An arginine on a short helix stands at the centre of this site, on a bacterial XRE family transcriptional regulator. The binder is an antibody Fv, numbered sequentially along each chain. All structures here are predictions, and each outcome is computed from the modelled interface rather than measured.

Target: MKEWLKAQGISYRKLASSMGSSAATVCKKLNGETPWQQRDLLFFHDKFGLSSDFVLGISSDADREEVA

Starting Fv: VH: EVQLVESGGGLVQPGGSLRLSCAASGFTLSDYEMHWVRQAPGKGLEWVAYIDPEFDSTYYADSVKGRFTISADTSKNTAYLQMNSLRAEDTAVYYCAREKHYKPGVPGAIEYWGQGTLVTVSS VL: DIQMTQSPSSLSASVGDRVTITCRASQSIGNWLAWYQQKPGKAPKLLIYSASRLQSGVPSRFSGSRSGTDFTLTISSLQPEDFATYYCQQSYTVWLTFGQGTKVEIK

Structure prediction before any mutation:
């Protein structure tokens, strides 16, 4: 997640503004110090097309498209 | 009163180094995203570097990566741009710039600019 | 990289004229666009942020609008103090990108 955000040029403050959260909270979640909430996973899926597995650190593949 | 004062510009030979300073007053530096933006004589604005001192987050333009380093000393409320391996194309007025404080759902912008400091790279 | 294509590069107008400057982004940036005014020998000054929001202390004759990736700065009635170069700037990424600038000259 951190490396992906850096590659996109998305700052913690800009991400926090979009998520309705504080920059400190976003930083903690990205560091693994605070867990992601369901609403965060939905946000990343809706905004960036990222899978929950990628956001949670289970998969290294961003933008994975699933075939039903 | 918010103020940004750049210093450290001057004449330097190609391959040389300079350190620019941006002394901030009227606000706490670590609360804001900060930029360096340069303007070559008679030319447009070019972004150079970014720092968020609270999270130690930095980004650089491709034209300066590996040569320039942005940093902040929050105890002095001052940002810095260390410029190494300078080239003629680095000749410009260098501005330090502060973004607006972020708000949910509101895109930011650079709200305050310093007066600029001239860097001339010439043999 | 997000490219900002600004037009025209220069224009001449009379006091009282309506002036329009256009900026196009190479990809969607939402409302993450600002407009700046710069006078010779001076630092830029923020006019418009979030595409259409007027910065505090900026005269109401300045306005901004967005249509998709096309952004417009309008000066409804040009004043003598509006001689300057105007820049658009995307802030969607931390890698800020500026338009090339539009120099406004009074006839």
């Amino acid at each position: 997640m951190k490396e992906w955000l850096k590659a996109q040029g998305i700052s913690y403050r800009k991400l926090a503004s979009s998520m309705g959260s504080s920059a400190a909270t976003v930083c903690k979640k990205l560091n693994g110090e605070t867990p992601w909430q369901q609403r965060d996973l939905l946000f990343f899926h809706d905004k960036f097309g990222l899978s929950s597995d990628f956001v949670l650190g289970i998969s290294s593949d961003a933008d994975r498209e699933e075939v039903a | 009163e918010v103020q940004l004062v750049e210093s450290g510009g001057g004449l330097v030979q190609p391959g040389g180094s300079l350190r620019l300073s941006c002394a901030a007053s009227g606000f706490t530096l670590s609360d804001y995203e900060m930029h360096w933006v340069r303007q070559a004589p008679g030319k447009g604005l070019e972004w150079v570097a970014y720092i968020d001192p609270e999270f130690d987050s930095t980004y650089y333009a491709d034209s300066v990566k590996g040569r320039f380093t942005i940093s902040a000393d929050t105890s002095k409320n001052t940002a810095y741009l260390q410029m190494n391996s300078l080239r003629a194309e680095d000749t410009a007025v260098y501005y330090c710039a502060r973004e607006k404080h972020y708000k949910p759902g509101v895109p930011g912008a650079i709200e305050y600019w310093g007066q600029g400091t001239l860097v001339t790279v010439s043999s | 990289d997000i490219q900002m294509t600004q037009s025209p590069s220069s224009l001449s107008a009379s006091v009282g004229d309506r002036v329009t400057i256009t900026c196009r982004a190479s990809q969607s940036i939402g409302n993450w666009l600002a407009w700046y005014q710069q006078k010779p020998g001076k630092a830029p000054k923020l006019l418009i942020y979030s595409a259409s929001r007027l910065q505090s202390g900026v005269p109401s004759r300045f306005s901004g609008s967005r249509s998709g990736t096309d952004f417009t700065l309008t000066i409804s009635s040009l004043q003598p103090e509006d001689f300057a170069t105007y820049y658009c700037q995307q802030s969607y990424t931390v890698w800020l990108t500026f338009g090339q600038g539009t120099k406004v000259e009074i006839k």

In the starting model, target R13 forms salt bridges with heavy D52 and E54 and lies against heavy E33 and Y102. Light W32 and S91 meet the neighbouring target K14. Heavy CDR-H3 reaches target S17, while heavy Y59 and light CDR-L3 cover the target's K6 to G9 stretch. Each variant is compared with the parent sequence, meaning the best design up to that point.

## Variant 1

Heavy Y102Q/P104L is predicted to be neutral, so the parent sequence stays. In CDR-H3, heavy Y102 packs against target R13 and S17, whereas glutamine only grazes them. Heavy position 104 hardly reaches the target as either proline or leucine. Hydrogen bonds from heavy G105 to target S17 and from light S91 to target K14 also disappear, and the contacts do not explain why these losses cost so little.

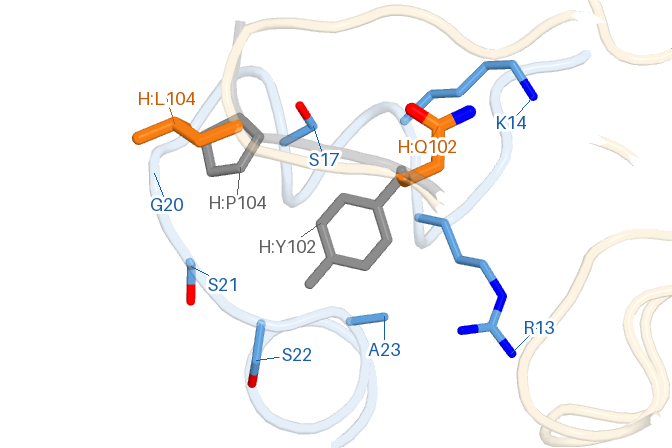
Heavy Y102Q/P104L near target R13, K14 and S17, with old side chains in gray, new ones in orange and target residues in blue. Each close-up shows one of several predicted models, with close polar atoms joined by dashes; a bond that most other predictions lack is treated as absent in the text.

## Variant 2

For heavy K103E/G105Y the predicted effect is positive, and this becomes the parent sequence. Heavy Y105 keeps the glycine's backbone-to-backbone bond with target S17, lays its ring over target S18, M19 and G20, and hydrogen bonds to the M19 backbone. Heavy E103 bonds to target S17 through its own backbone, and heavy Y102 gains a bond to target K14. Covering the helix end probably helps, as may reduced positive charge near a basic site.

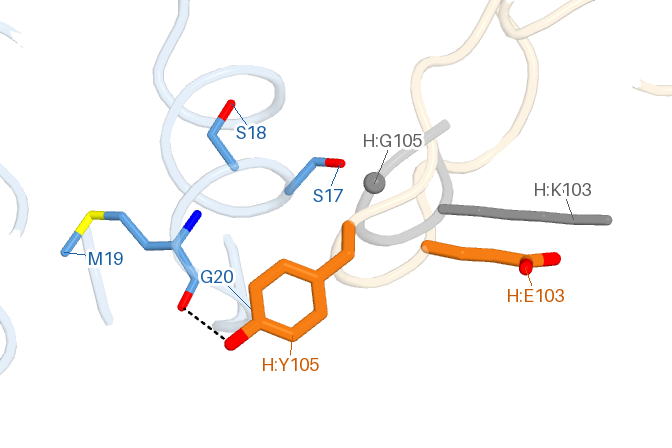
Heavy K103E/G105Y beside target S17, S18, M19 and G20.

## Variant 3

Heavy Y59W/I110V is predicted to be beneficial, and both swaps are carried forward. The CDR-H2 tyrosine packs on target K6 alone in this parent. Tryptophan also covers target G9 and hydrogen bonds to the K6 backbone, plausibly through its indole NH. Glycine leaves the target's main chain exposed, which suits a broad, flat ring. Heavy position 110 has no lasting target contact before or after, so the tryptophan is the likelier contributor.

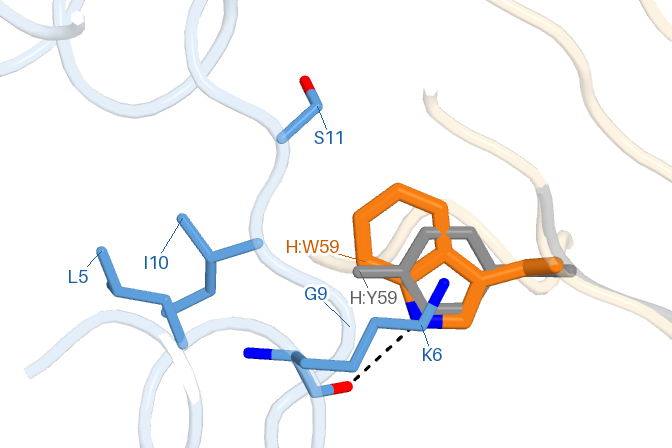
Heavy Y59W beside target K6, G9 and S11.

## Variant 4

The predicted effect of heavy T58G with light W32Y is strongly negative, and the pair is dropped. In the parent, the heavy T58 backbone bonds to target K6 and light W32 packs on target K14. The variant cannot be placed reliably on the target. Glycine may loosen the end of CDR-H2, or the smaller ring may cover the lysine less well.

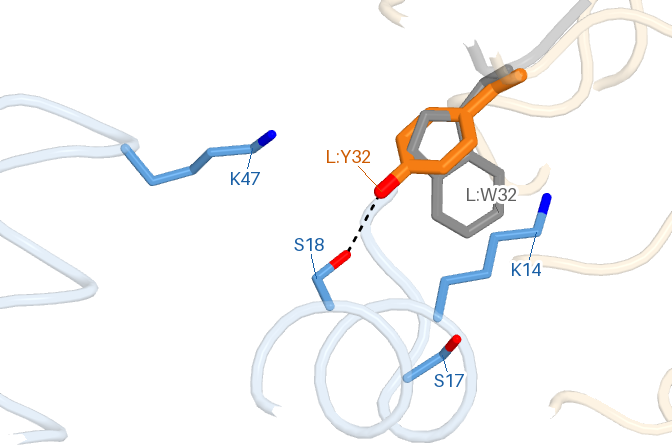
Light W32Y near target K14, S17 and S18.

## Variant 5

Heavy Y32Q/Y102F is predicted to be highly deleterious and is not kept. Heavy Y32 in CDR-H1 only brushes target R13, while heavy Y102 rests on target S17. No dependable model of the complex emerges. Phenylalanine lacks a hydroxyl that could serve this polar patch, but losing the CDR-H1 ring might equally disturb the loops.

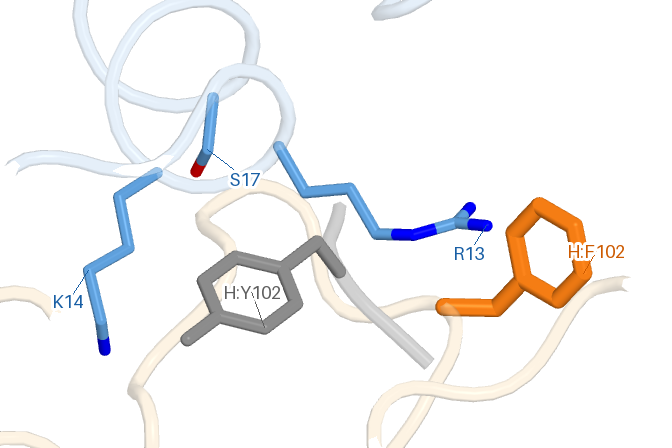
Heavy Y102F laid onto the earlier design's pose, near target R13, K14 and S17.

## Variant 6

With heavy E54K/W59Y, the predicted effect is strongly negative, leaving the parent sequence unchanged. The salt bridge from heavy E54 to target R13 gives way to a lysine that scarcely touches the arginine and would be expected to repel it. Heavy Y59 still packs on target K6 and G9 but lacks tryptophan's bond to the K6 backbone. Either loss could contribute.

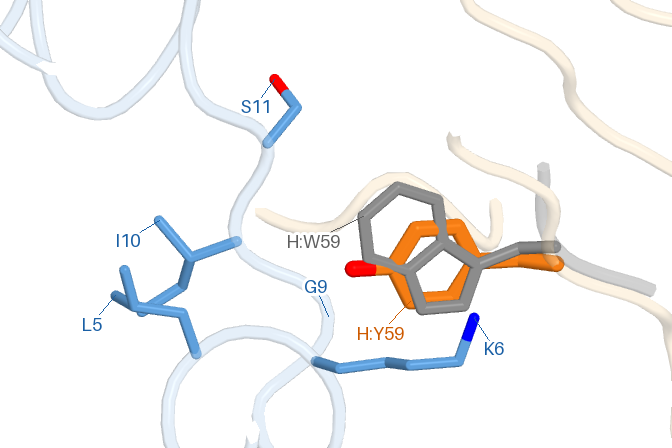
Heavy W59Y beside target K6, G9 and S11.

## Variant 7

Heavy W59Y/E103D is predicted to be deleterious and is set aside. Heavy D103 keeps the glutamate's charge and its backbone bond to target S17. Heavy Y59 again loses the bond to the target K6 backbone, and light V94 slips off target K14. This points toward tryptophan at heavy 59, and the smaller drop than in variant 6 suggests that the charge reversal there carried its own cost.

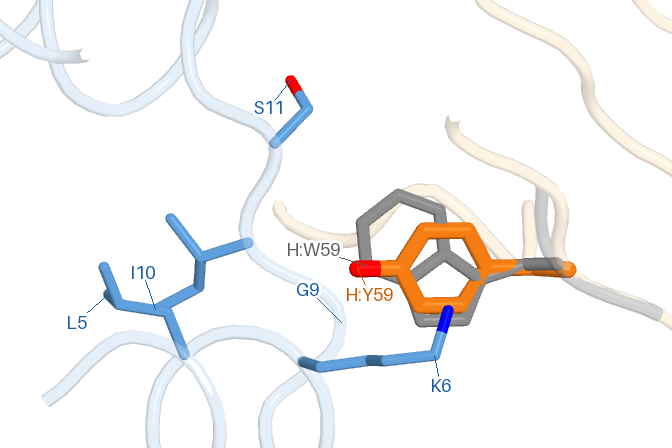
Heavy W59Y near target K6, G9 and I10.

## Variant 8

A large negative effect is predicted for heavy E33D/Y50L, so neither swap stays. Heavy E33 in CDR-H1 hydrogen bonds to target S11 and packs on R13, while heavy Y50 in CDR-H2 just skims S11. The variant's placement is uncertain. Aspartate may be too short to reach the serine, and leucine may leave a gap where the ring supports nearby side chains.

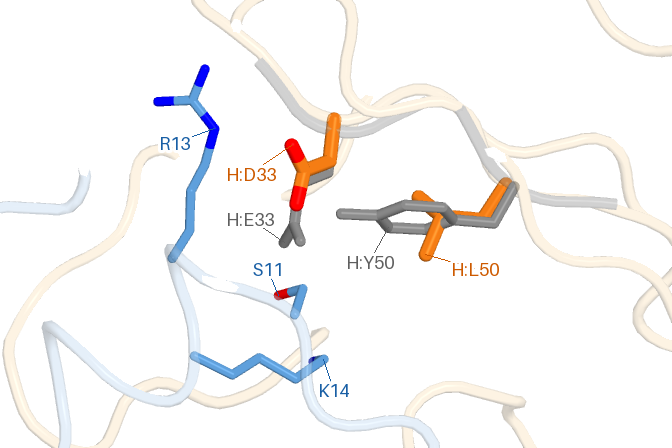
Heavy E33D/Y50L laid onto the earlier design's pose, near target S11, R13 and K14.

## Variant 9

Heavy Y50H/Y102V is predicted to be severely deleterious and is discarded. The parent's tyrosines lie near target S11 and against target S17, respectively, and without them no trustworthy pose is found. Valine offers neither the reach nor the polarity of heavy Y102. However, each of these positions also changes in an earlier deleterious pair, so the blame cannot be assigned.

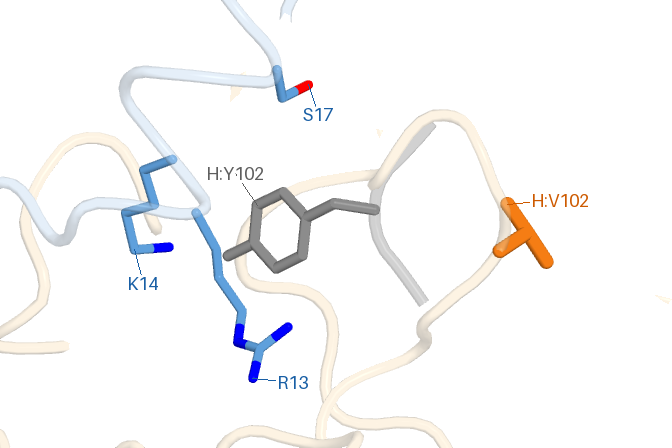
Heavy Y102V laid onto the earlier design's pose, near target R13, K14 and S17.

## Variant 10

Light S91D/T93S is predicted to be beneficial and gives the new parent sequence. In CDR-L3, light D91 retains the serine's backbone bond to target K14 and adds a salt bridge to it. Light S93 packs on target G9 much as the threonine does. Pairing the lysine's charge is the most plausible source of the gain.

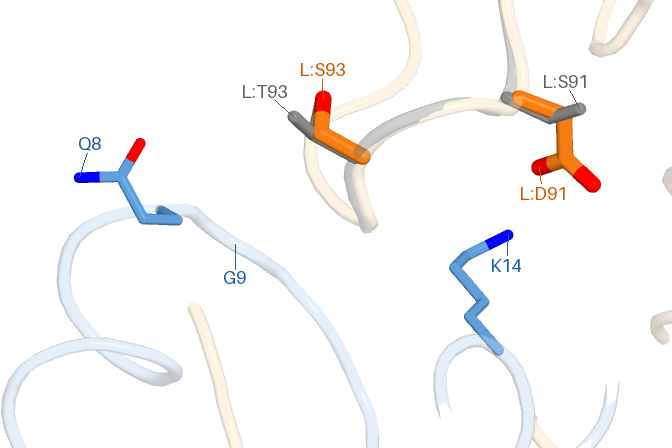
Light S91D/T93S beside target Q8, G9 and K14.

## Variant 11

Reverting with heavy W59Y/Y105G has a strongly negative predicted effect, so the parent sequence stands. Heavy G105 still bonds to the target S17 backbone but leaves S18, M19 and G20 uncovered. Heavy Y59 loses both the packing on target G9 and the bond to the K6 backbone. The large rings at opposite edges of the site appear to supply something that backbone bonding alone cannot.

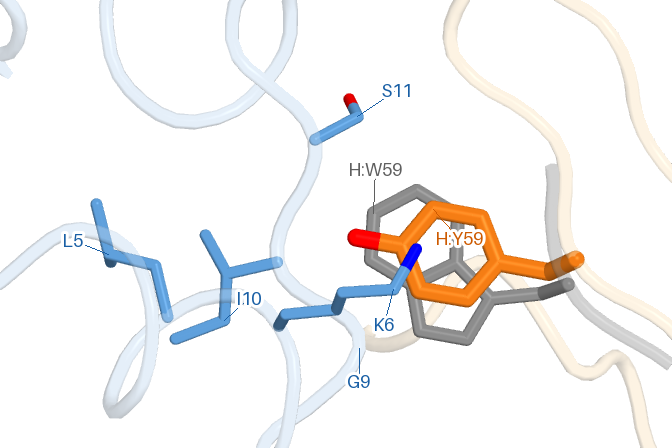
Heavy W59Y near target K6, G9 and S11.

## Variant 12

Heavy P53V with light Y92F is predicted to be neutral and is not adopted. Heavy position 53 makes no steady target contact in either form. Light Y92 grazes target G9, K14 and F48, while phenylalanine packs on target K47 instead. These peripheral positions seem to tolerate modest changes.

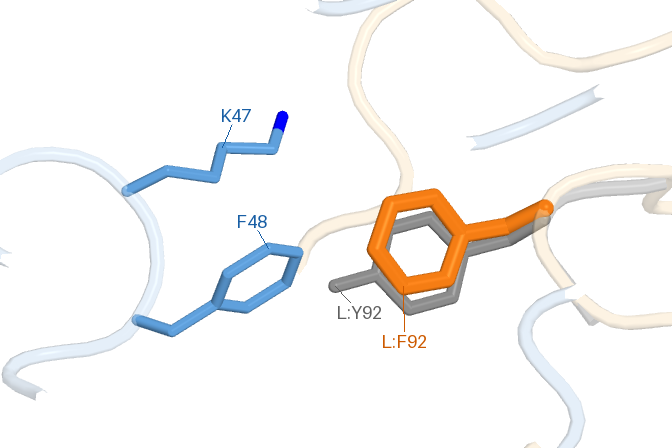
Light Y92F beside target K47 and F48.

## Variant 13

Little change is predicted for heavy P104Q with light W95Y, and the parent sequence is retained. Unlike the proline, heavy Q104 packs on target G20 and hydrogen bonds to its backbone. Light Y95 covers target Q8 and G9 as the tryptophan does. The added bond may be worth little at an exposed edge where water competes for it.

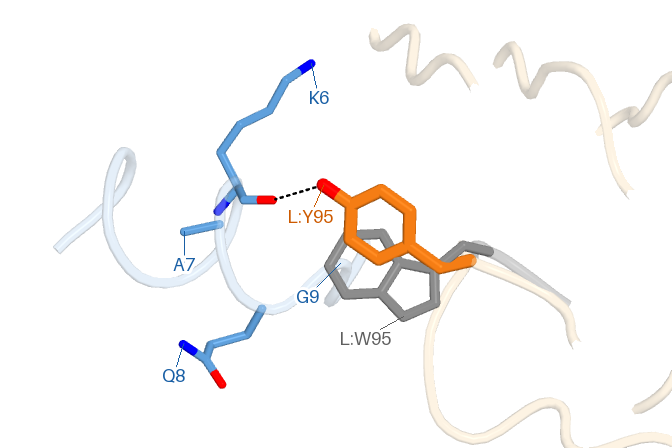
Light W95Y beside target K6, A7, Q8 and G9.

## Variant 14

The predicted effect of heavy S30T with light W95R is positive, and both enter the parent sequence. Heavy T30 keeps the serine's backbone bond to target R13. Light R95 gives up the tryptophan's packing on target Q8 and G9 and holds no steady contact, while light S93 gains a hydrogen bond to the Q8 backbone. CDR-L3 may settle differently without the ring, but the contacts explain this gain only in part.

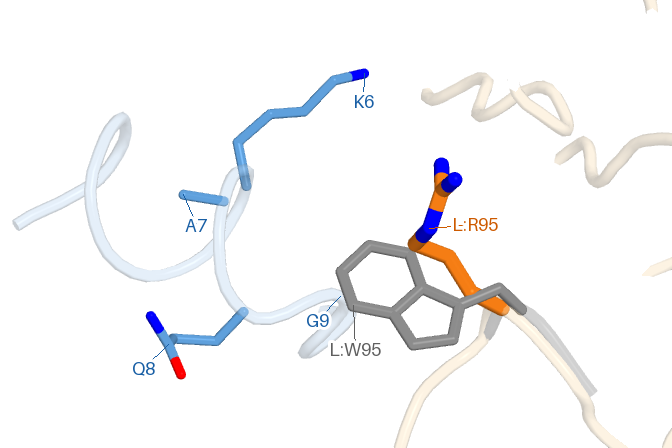
Light W95R near target K6, A7, Q8 and G9.

## Variant 15

Heavy T58E with light V94G is predicted to be strongly deleterious and goes no further. Although opposite in charge to target K6, heavy E58 hardly touches it, and the bonds from heavy positions 58 and 59 to that residue vanish. Light G94 keeps its backbone bond to target G9 but loses valine's packing on G9 and K14. Both swaps remove a branched side chain, possibly loosening the loops as well.

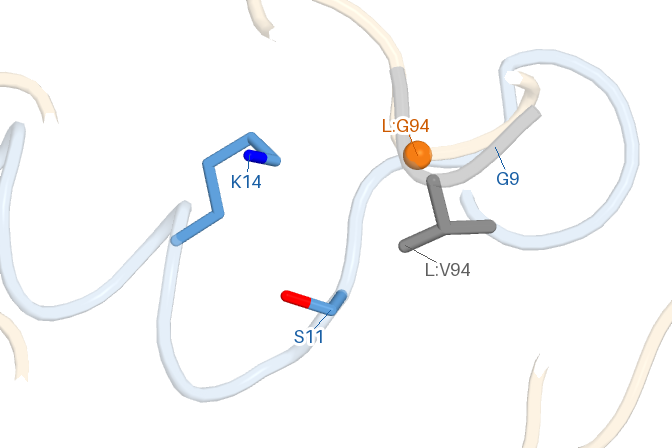
Light V94G beside target G9, S11 and K14.

## Variant 16

For heavy D52Y with light D91E, the predicted effect is sharply negative, and the parent sequence holds. These aspartates form salt bridges with target R13 and K14, respectively, and the variant has no reliable pose. Tyrosine replaces a charge with bulk beside the arginine, while glutamate keeps its charge but may be too long for the space beside the lysine.

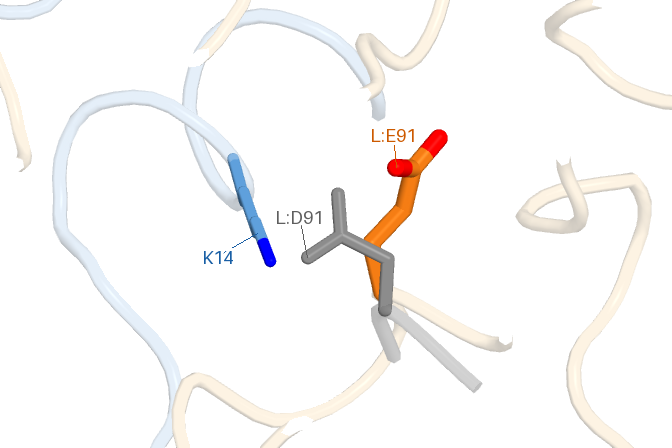
Light D91E beside target K14.

## Variant 17

Heavy E99D with light S93V is predicted to be deleterious and is not carried forward. Heavy position 99 in CDR-H3 only brushes target K14 with either acid. Light V93 packs on target G9 but lacks the serine's bond to the Q8 backbone. Losing the hydroxyl is a plausible cause, though the shorter acid could also matter.

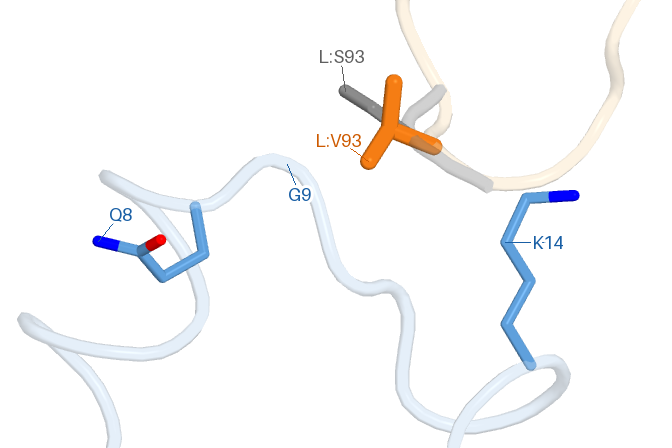
Light S93V beside target Q8, G9 and K14.

## What the target wants

The best design overall is variant 14, with a confidently modelled interface that is predicted to be far better than the starting one. It carries heavy S30T/Y59W/K103E/G105Y/I110V and light S91D/T93S/W95R.

Final Fv: VH: EVQLVESGGGLVQPGGSLRLSCAASGFTLTDYEMHWVRQAPGKGLEWVAYIDPEFDSTWYADSVKGRFTISADTSKNTAYLQMNSLRAEDTAVYYCAREKHYEPYVPGAVEYWGQGTLVTVSS VL: DIQMTQSPSSLSASVGDRVTITCRASQSIGNWLAWYQQKPGKAPKLLIYSASRLQSGVPSRFSGSRSGTDFTLTISSLQPEDFATYYCQQDYSVRLTFGQGTKVEIK

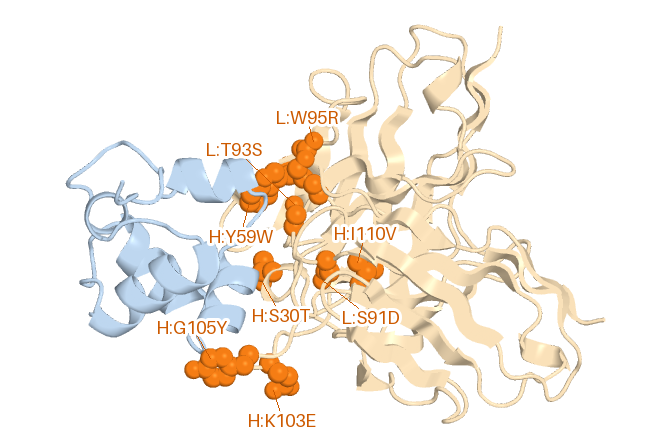
The final complex, with the target in pale blue, the binder in pale orange and side chains that differ from the start as orange spheres.

Because all swaps come in pairs, preferences at single positions are inferences. The predictions favor acids around the target's basic centre: heavy D52 and E54 on R13, heavy E33 between S11 and R13, and light D91 on K14. They also favor large aromatics at the flanks, with heavy W59 over target K6 and G9 and heavy Y105 over target S18 to G20. Heavy F55, never varied, covers target Y12, A23 and C27.

Around these, the models favor keeping heavy Y102 and light W32 against target K14, heavy T58 by K6, a small hydroxyl side chain at light 93 by Q8, and the branched light V94 against G9. Heavy 104 and light 92 and 95 appear more permissive. The predictions argue against positive charge or bulk in place of the acids at target R13, against changing the length of the central acids, and against shrinking the flanking rings or trimming contact residues to glycine.